Editing a minibinder against a probable molybdenum cofactor guanylyltransferase

The target was the probable molybdenum cofactor guanylyltransferase of Candidatus Hakubella thermalkaliphila.

Target sequence: MAKSKRKHQVTGIILAGGSSTRIGKNKAFLQLGSRLVIEHTISRVVEVVDDLLLVANNVEEYRDLRVEPMKLVQDVIPYRGPLGGILSGLEISTTPINLIVACDMPFLNPLLLNFLLRQIHGYDAVIPMTEAGPEPLHAVYTKSCLPAIRESMSQDETRIISFFNQVKIRYVGQENLQIYDPENFSLFNINTLEDLERAREILGRIQEGIP

Starting minibinder: MKTPQDYLDEARELFEAGGGNMTMERIFELADLANDAFAVTLDDGSYDESGRRAIDEIDALIEEAAKIRKQ

Backbone model:
Amino acid sequence: MAKSKRKHQVTGIILAGGSSTRIGKNKAFLQLGSRLVIEHTISRVVEVVDDLLLVANNVEEYRDLRVEPMKLVQDVIPYRGPLGGILSGLEISTTPINLIVACDMPFLNPLLLNFLLRQIHGYDAVIPMTEAGPEPLHAVYTKSCLPAIRESMSQDETRIISFFNQVKIRYVGQENLQIYDPENFSLFNINTLEDLERAREILGRIQEGIP
Amino acid sequence: MKTPQDYLDEARELFEAGGGNMTMERIFELADLANDAFAVTLDDGSYDESGRRAIDEIDALIEEAAKIRKQ
């Protein structure tokens, strides 16, 4: 698909975490079809952003990924959970608008991502809200969130939602998400071996053109 | 160069004409084109609030079209 043509620059920030060992290895490097899980995620994000950052606790694990122009960012406050990663990415980003996603979301939907991006005007962040709650690692943030994030970090908060009441958020409900992503593939992430098997099933359907 | 309003006008014409999935896909594209045109006005300082509103109106048409097709 065509690269983003917007003039107002957007950075994609992929959070790699680095402490997720439930499967016994870094799930970003699990094989999904002909590519790694994280490579699927990257390929979807690059369709909608101008710059790309990968935030990790240990950037050396990712140095062999050859994605231009992706930059590796060391999480400056490692082991403080995803909020630390968001802070690190937003601090380094040079654009006002930032798409932030987890590294294990191999079926991110570019149409949905573009929808979220165009909802940002007049807000500090755009956050999907499903029946399971907010989806803060599939969301759009502006750099104007930084003061609130820094305040939460100074209070030893680790939860991403800790700063939400300090900023102006546009929440996007399930019915709008489903317009672009009726099967909820964009929000699908891999945590277990069962998730990986489901991902292989989804990949087969996408490659065969089955909705 | 087309403006966000130009893309909204086209989206309204398509919505009023009705149609299938191809019409919806074009309206999705028009929303993105409007957003790109609006971003240019932010970059060069020719900001126009009506551009932001045009984007919101196209997205409202998409939402309305989706409700109609669900019925």
């Amino acid at each position: 698909m065509a690269k983003s043509k917007r003039k107002h620059q957007v950075t994609g920030i992929i959070l790699a975490g680095g402490s997720s060992t439930r499967i016994g290895k870094n799930k970003a490097f699990l094989q999904l079809g002909s590519r790694l899980v994280i490579e699927h995620t990257i390929s979807r994000v690059v369709e909608v952003v101008d710059d790309l950052l990968l935030v990790a606790n240990n950037v050396e694990e990712y140095r062999d990924l050859r994605v231009e122009p992706m930059k590796l960012v060391q999480d400056v406050i490692p082991y403080r959970g995803p909020l630390g990663g968001i802070l690190s990415g937003l601090e380094i980003s040079t654009t006002p608008i930032n798409l932030i996603v987890a590294c294990d979301m191999p079926f991110l939907n570019p149409l949905l991502l573009n929808f979220l991006l165009r909802q940002i005007h007049g807000y500090d962040a755009v956050i999907p809200m499903t029946e399971a709650g907010p989806e803060p690692l599939h969301a759009v943030y502006t750099k104007s969130c930084l003061p609130a994030i820094r305040e939460s970090m100074s209070q030893d908060e680790t939860r991403i939602i800790s700063f939400f009441n300090q900023v102006k958020i546009r929440y996007v409900g399930q019915e709008n998400l489903q317009i672009y992503d009726p099967e909820n593939f964009s929000l699908f992430n891999i945590n277990t071996l069962e998730d990986l098997e489901r991902a292989r099933e989804i990949l087969g359907r996408i490659q065969e053109g089955i909705p | 160069m087309k403006t966000p309003q130009d893309y909204l006008d086209e989206a309204r014409e398509l919505f009023e004409a009705g149609g299938g999935n191809m019409t919806m896909e074009r309206i999705f594209e028009l929303a993105d084109l409007a957003n790109d045109a609006f971003a240019v006005t932010l970059d060069d300082g020719s900001y126009d609030e009506s551009g932001r509103r045009a984007i919101d109106e196209i997205d409202a048409l998409i939402e309305e079209a989706a409700k109609i097709r669900k019925q």

Structures and changes in binding alike were predicted by computer, not measured at the bench.

The first variant, D32N in the binder's second helix, was predicted to be severely damaging. Asp32 had rested against the target's Asn114 and formed a salt bridge with its Arg118. Asparagine keeps the shape but lacks the charge, so losing that bridge was the likely cause, although the variant could not be placed reliably on the target. The starting design remained the template, the best design so far and the basis for the next edit.

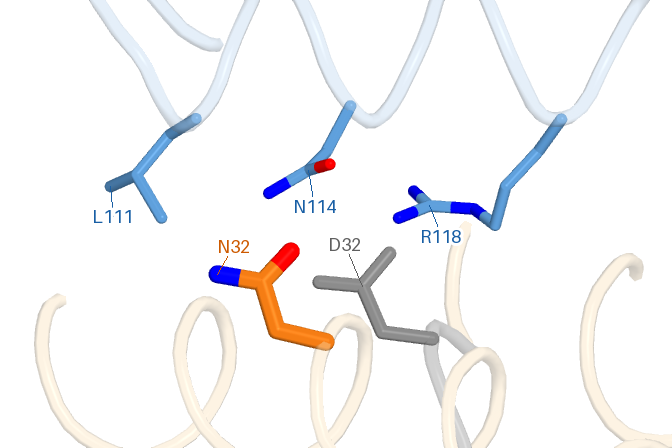
The D32N edit, with the old side chain in gray, the new one in orange, and target residues Leu111, Asn114 and Arg118 in blue. In every panel, a dashed line is a polar contact in that particular model; a bond that most other predictions lack is treated as absent in the text.

D43H, at the end of the same helix, was predicted to be tolerated, with no real change. Asp43 had lain against the target's Lys7, whereas histidine found no lasting partner, and the binder's Val40 also let go of Lys7. These contacts seemed to matter little in the starting design, which stayed the template.

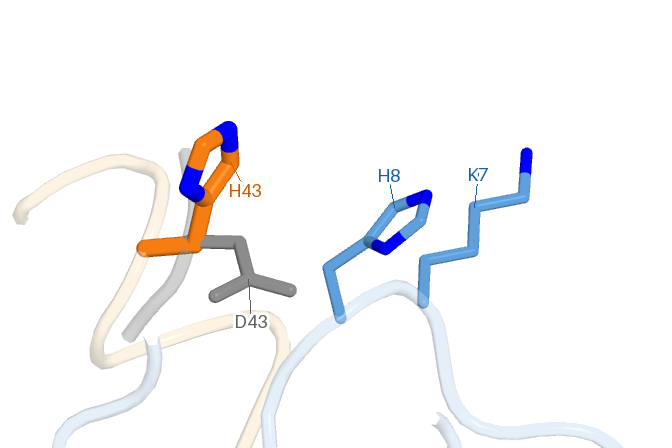
The D43H edit with target residues Lys7 and His8.

G20K, in a binder loop, was computed to be favorable. Neither glycine nor lysine made steady contact with the target, so any effect was probably indirect. Elsewhere, the binder's Asp43 gained a hydrogen bond to the backbone of target Lys7, while binder Val40 lost touch with that residue. This variant became the template.

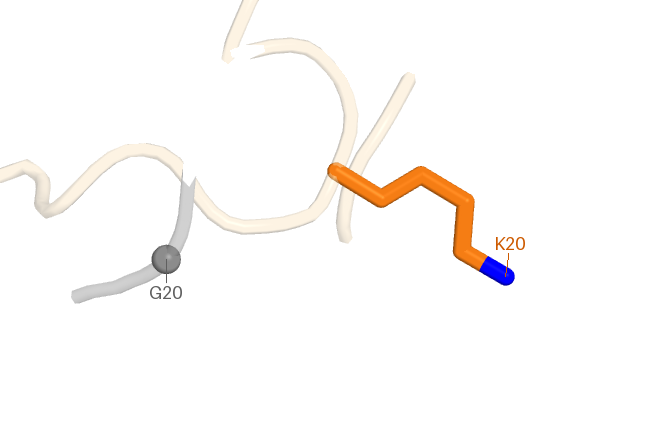
The G20K edit, with the old binder laid onto the new pose and no target residue near enough to draw.

Combining F28E in the second helix with E63G in the third was predicted to destabilize the complex greatly. Phe28 had nestled against the target's Leu111, Ile179 and Tyr180, and Glu63 had touched its Asn176. No dependable arrangement emerged for the variant. A carboxylate is a poor match for a hydrophobic patch, and glycine tends to weaken a helix, so either edit could have been responsible. Neither was kept.

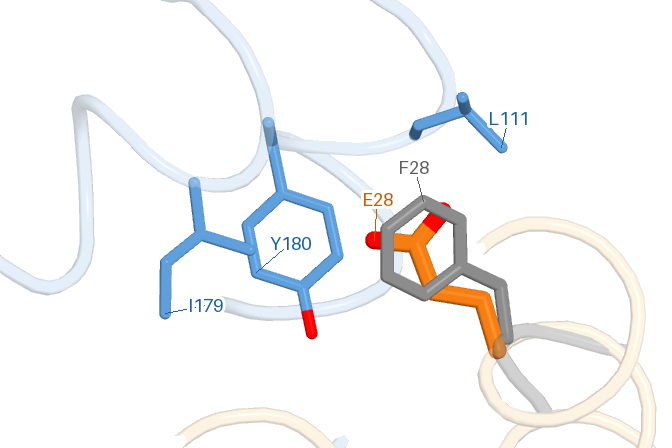
The F28E edit, with the variant laid onto the earlier design's pose beside target residues Leu111, Ile179 and Tyr180.

I55R, in the third helix, was expected to give a much weaker binder. Ile55 had lain against the target's Arg118, and with arginine in its place the binding mode became uncertain. A longer, positively charged side chain would plausibly crowd and repel Arg118. The template kept isoleucine.

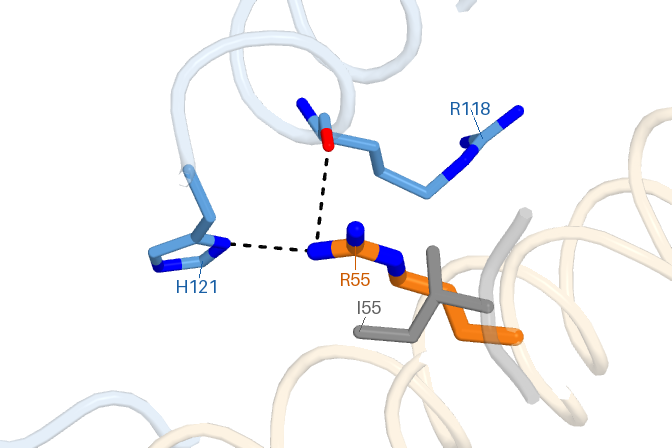
The I55R edit with target residues Arg118 and His121.

R52W, a turn earlier in that helix, was expected to hurt. Tryptophan leaned on the target's His121 just as arginine had, so the contacts did not explain the loss. The template was unchanged.

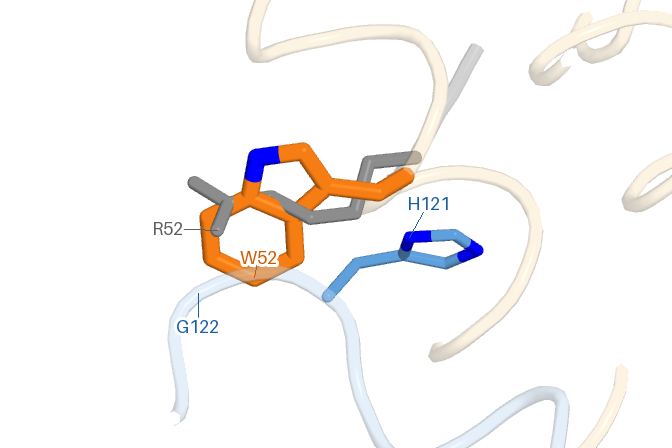
The R52W edit with target residues His121 and Gly122.

The second-helix pair D32H and N35Y was computed to be highly unfavorable. His32 only grazed the target's Asn114 and Arg118, without the salt bridge that aspartate had made. Tyr35 preserved asparagine's contact with Arg118 and its hydrogen bond to target His121, and also packed against that histidine. Further off, binder Asp56 lost its salt bridge to target Arg170, and binder Glu63 moved from the target's Asn176 to its Ile179. The missing charge at position 32 echoed D32N, but the tyrosine could not be cleared of blame, and both edits were dropped.

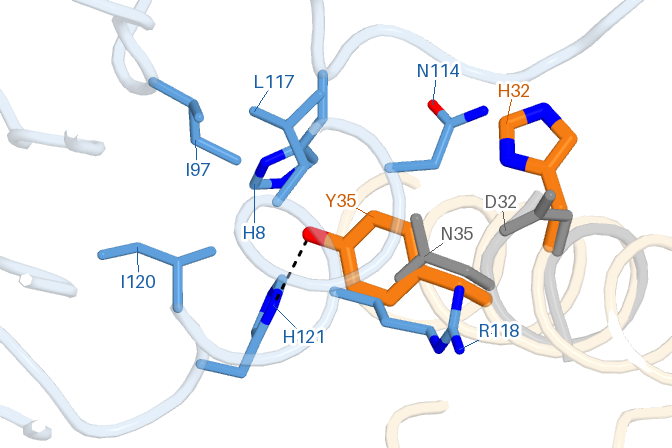
The N35Y and D32H edits among target residues including Asn114, Leu117, Arg118 and His121.

F28Y was predicted to be tolerated, neither helping nor hurting. Tyrosine still sat against the target's Leu111 and Tyr180, though no longer against Ile179. An aromatic ring thus seemed sufficient for this patch, with the added hydroxyl bringing no benefit. Phe28 stayed in the template.

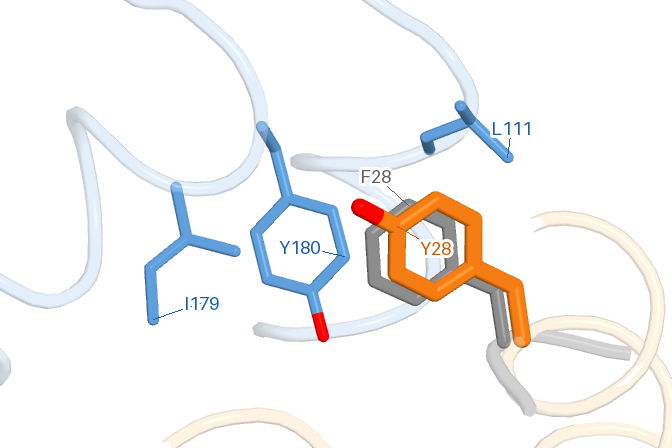
The F28Y edit with target residues Leu111, Ile179 and Tyr180.

A39S, in the second helix, was computed to be essentially neutral. Ala39 had no persistent target contact in this template, and serine merely brushed the target's Arg6 and Gln9. The hydrogen bond from binder Asp43 to the backbone of target Lys7 disappeared at no apparent cost, which argued against that bond alone explaining the gain from G20K. Serine was not carried forward.

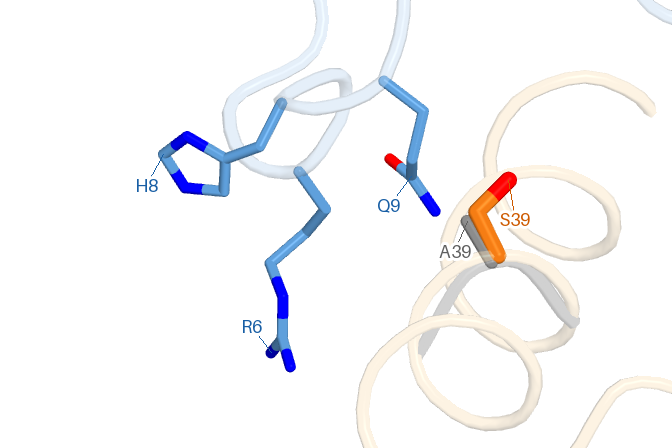
The A39S edit with target residues Arg6, His8 and Gln9.

Together, D43N and E63I were predicted to destabilize the complex. Asp43 had touched the target's Arg6 and hydrogen bonded to the backbone of its Lys7 and His8, but Asn43 kept only the bond to Lys7. Glu63 had rested on target Asn176, while Ile63 made only glancing contact with Asn176 and Ile179. Both sites loosened, so the loss could not be assigned to either, and the template stood.

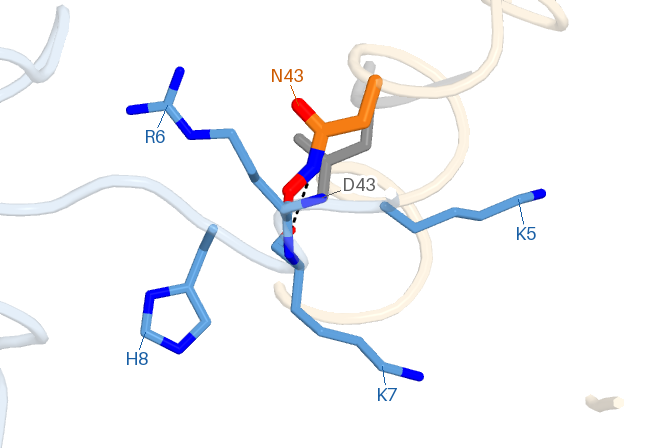
The D43N edit with target residues Lys5, Arg6, Lys7 and His8.

A variant with R52T and A66V, both in the third helix, was expected to be a weaker binder. Each position kept its target partner, His121 for threonine and Ile179 for valine. Around them, binder Asp59 and Ile62 picked up contacts with target Tyr180, but binder Phe28 lost Ile179 and binder Asp43 lost its bond to target Lys7. The binder's Glu63 also left target Asn176 and came near the like charge of target Glu175. This rearrangement may have cost more than it returned, though which edit drove it was unclear. Both were set aside.

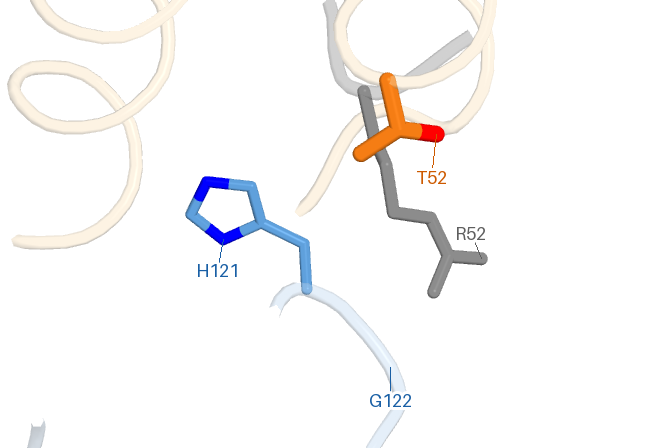
The R52T edit with target residues His121 and Gly122.

F28R was predicted to be very damaging. The phenyl ring that had met the target's Leu111, Ile179 and Tyr180 was gone, and the binder had no trustworthy placement. Set beside the tolerated tyrosine, this suggested that the patch needed an uncharged ring and that bulk alone would not do. The edit was discarded.

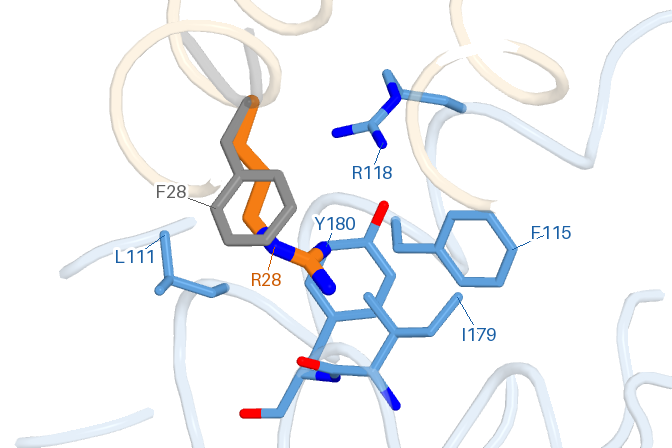
The F28R edit, with the variant laid onto the earlier design's pose near target residues including Leu111, Ile179 and Tyr180.

N35D, in the middle of the second helix, was predicted to be advantageous. Like asparagine, aspartate lay against the target's Arg118 and hydrogen bonded to its His121, and it added hydrogen bonds with target His8, including one involving backbone. The binder's Phe38 and Val40 also settled against His8, and the backbone of binder Asp36 bonded to that of target Lys7. A negative charge probably suited these basic surroundings and helped engage the target's N-terminal segment. The template now carried G20K and N35D.

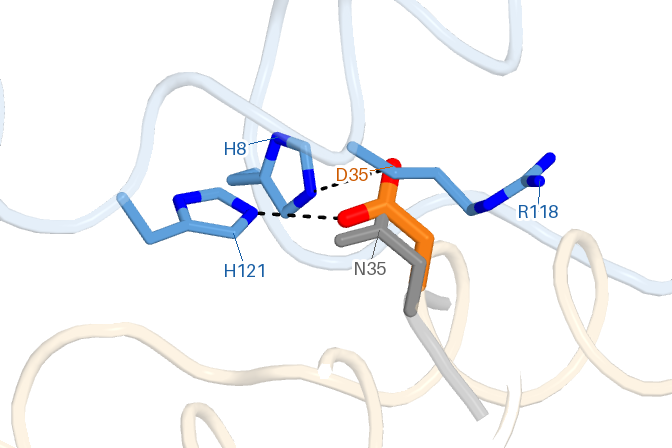
The N35D edit with target residues His8, Arg118 and His121.

On this template, D43N alone was computed to be strongly unfavorable. Asp43 had no stable target contact here, and asparagine actually gained a hydrogen bond to the backbone of target Lys7, with some new packing elsewhere. However, binder Asp35 lost its bonds to target His8, and binder Asp36 lost a salt bridge to target Arg6. Since histidine had been tolerated at position 43 in the starting design, the damage probably reflected disturbance of this particular network more than a fixed need for an acid. Asp43 was retained.

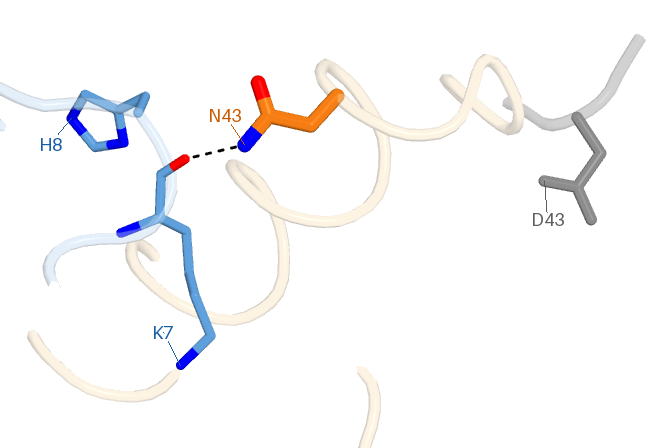
The D43N edit, with the old binder laid onto the new pose beside target residues Lys7 and His8.

F28K was expected to hurt badly. Of the target patch that phenylalanine had covered, lysine reached only Tyr180, giving up Leu111 and Ile179. Binder Asp35 traded its bonds to target His8 for a salt bridge with target Arg6, which binder Asp36 lost. Once more a charge appeared ill suited to this hydrophobic surface, and Phe28 remained.

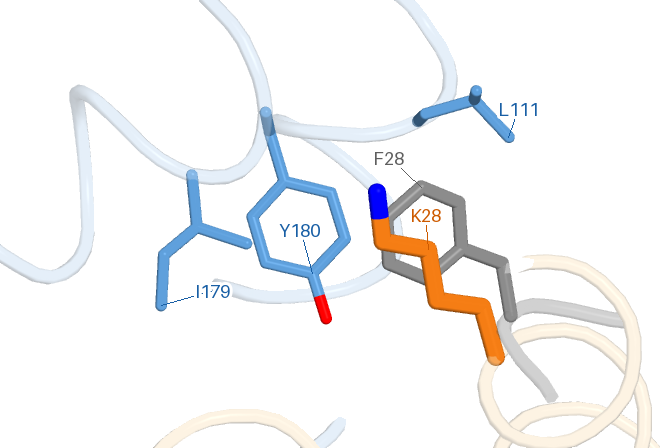
The F28K edit with target residues Leu111, Ile179 and Tyr180.

K70R, near the end of the third helix, was predicted to destabilize the complex markedly. Lys70 had made no sustained contact, and arginine only skimmed the target's Glu175 and Ile179, so the local contacts did not account for the loss. Far from the edit, binder Asp35 again exchanged target His8 for Arg6, and binder Asp36 lost its backbone bond to target Lys7, hinting that this network was easily upset. The template kept lysine.

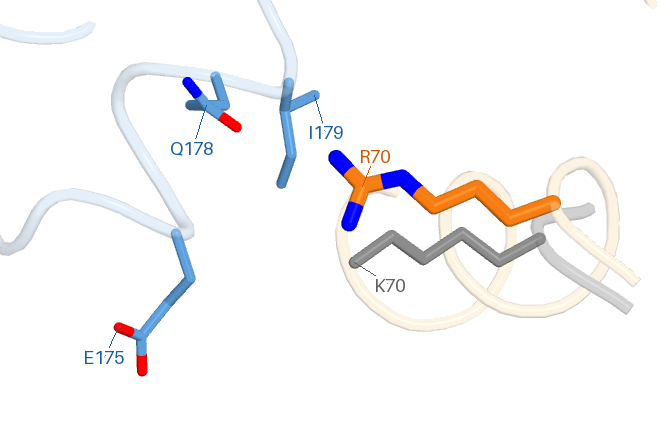
The K70R edit with target residues Glu175, Gln178 and Ile179.

R52W together with R69A, both in the third helix, was predicted to stabilize the complex. Arg52 had simply rested on the target's His121, whereas Trp52 lay against both Arg118 and His121 and hydrogen bonded to the histidine. Position 69 had no steady target partner before or after. The binder also shifted on the target: its Ala34 replaced its Ala31 against Arg118, its Asp35 gained packing and a hydrogen bond with target Asn114, and its Phe28 withdrew from target Ile179 and Tyr180. R52W alone had been computed to be unfavorable on an earlier template, so the gain might have depended on R69A, on Asp35 being present, or on both. The two edits joined the template.

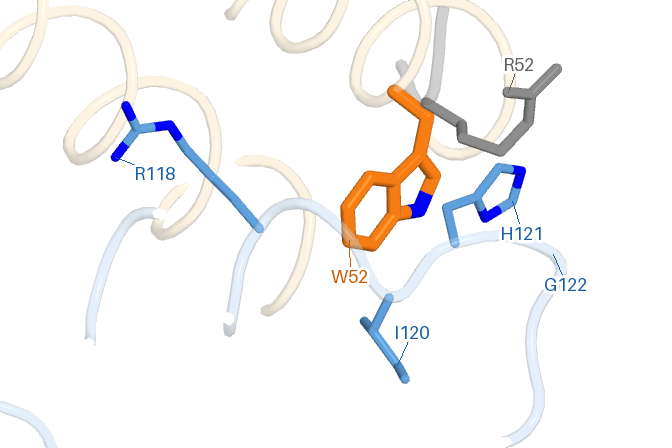
The R52W edit with target residues Arg118, Ile120, His121 and Gly122.

A34E, in the second helix, was expected to yield a far weaker binder. Glutamate kept alanine's contact with the target's Arg118 and even added a salt bridge to it. Yet binder Asp35 lost its hydrogen bond to target Asn114, binder Ile55 came off Arg118, and binder Asp59 came off target Phe115. The larger side chain probably intruded on a site where the arginine already had acidic partners. The edit was not kept.

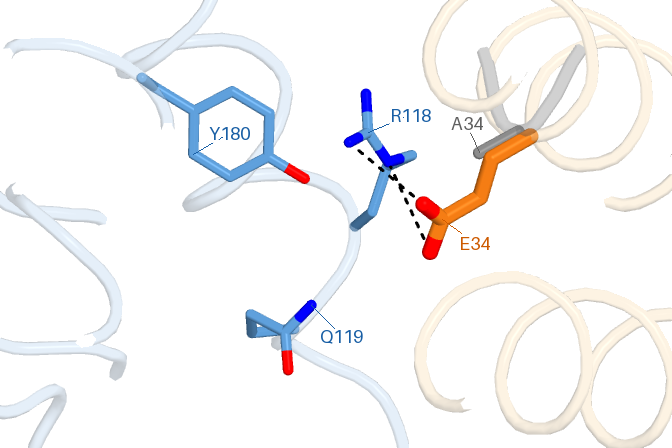
The A34E edit with target residues Arg118, Gln119 and Tyr180.

The best design overall carried G20K, N35D, R52W and R69A. It was expected to be a much stronger binder than the starting design, and its interface was modelled with confidence.

Final sequence: MKTPQDYLDEARELFEAGGKNMTMERIFELADLADDAFAVTLDDGSYDESGWRAIDEIDALIEEAAKIAKQ

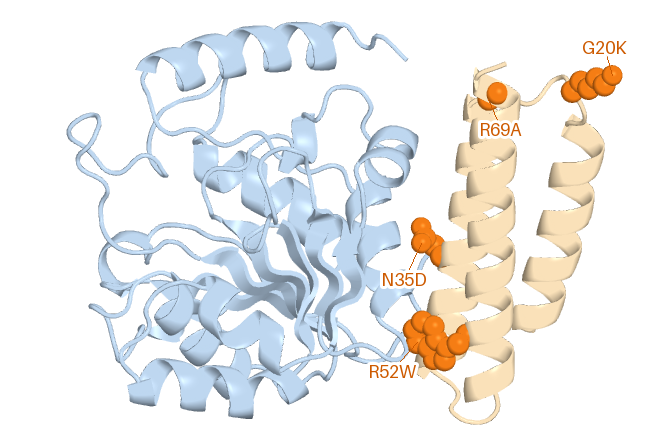
The whole final complex, with the target in pale blue, the binder in pale orange, and side chains that differ from the start as orange spheres.

Taken together, the predictions favored a binder that surrounded the target's Arg118 with well-placed acids and close nonpolar packing. In the final design, binder Asp35 and Asp59 formed salt bridges to it while hydrogen bonding to target Asn114 and Gln119, respectively. In the starting pose, binder Asp32 had engaged Asn114 and Arg118 and appeared to need its charge. The packing came from the binder's small Ala34, aliphatic Ile55, and aromatic Phe38 and Trp52, although the tryptophan, which also engaged target His121, was favored only alongside N35D and R69A. On one flank, the predictions preferred an aromatic ring at binder position 28 against target Leu111, with binder Ala66 resting on target Ile179. On the other, binder Leu42 and Asp43 met the target's basic N-terminal segment, and away from the interface lysine was favored over glycine at position 20. The predictions argued against a charge at position 28, arginine at 55 or 70, asparagine at 43, and glutamate at 34, where a new salt bridge did not make up for the contacts lost around it.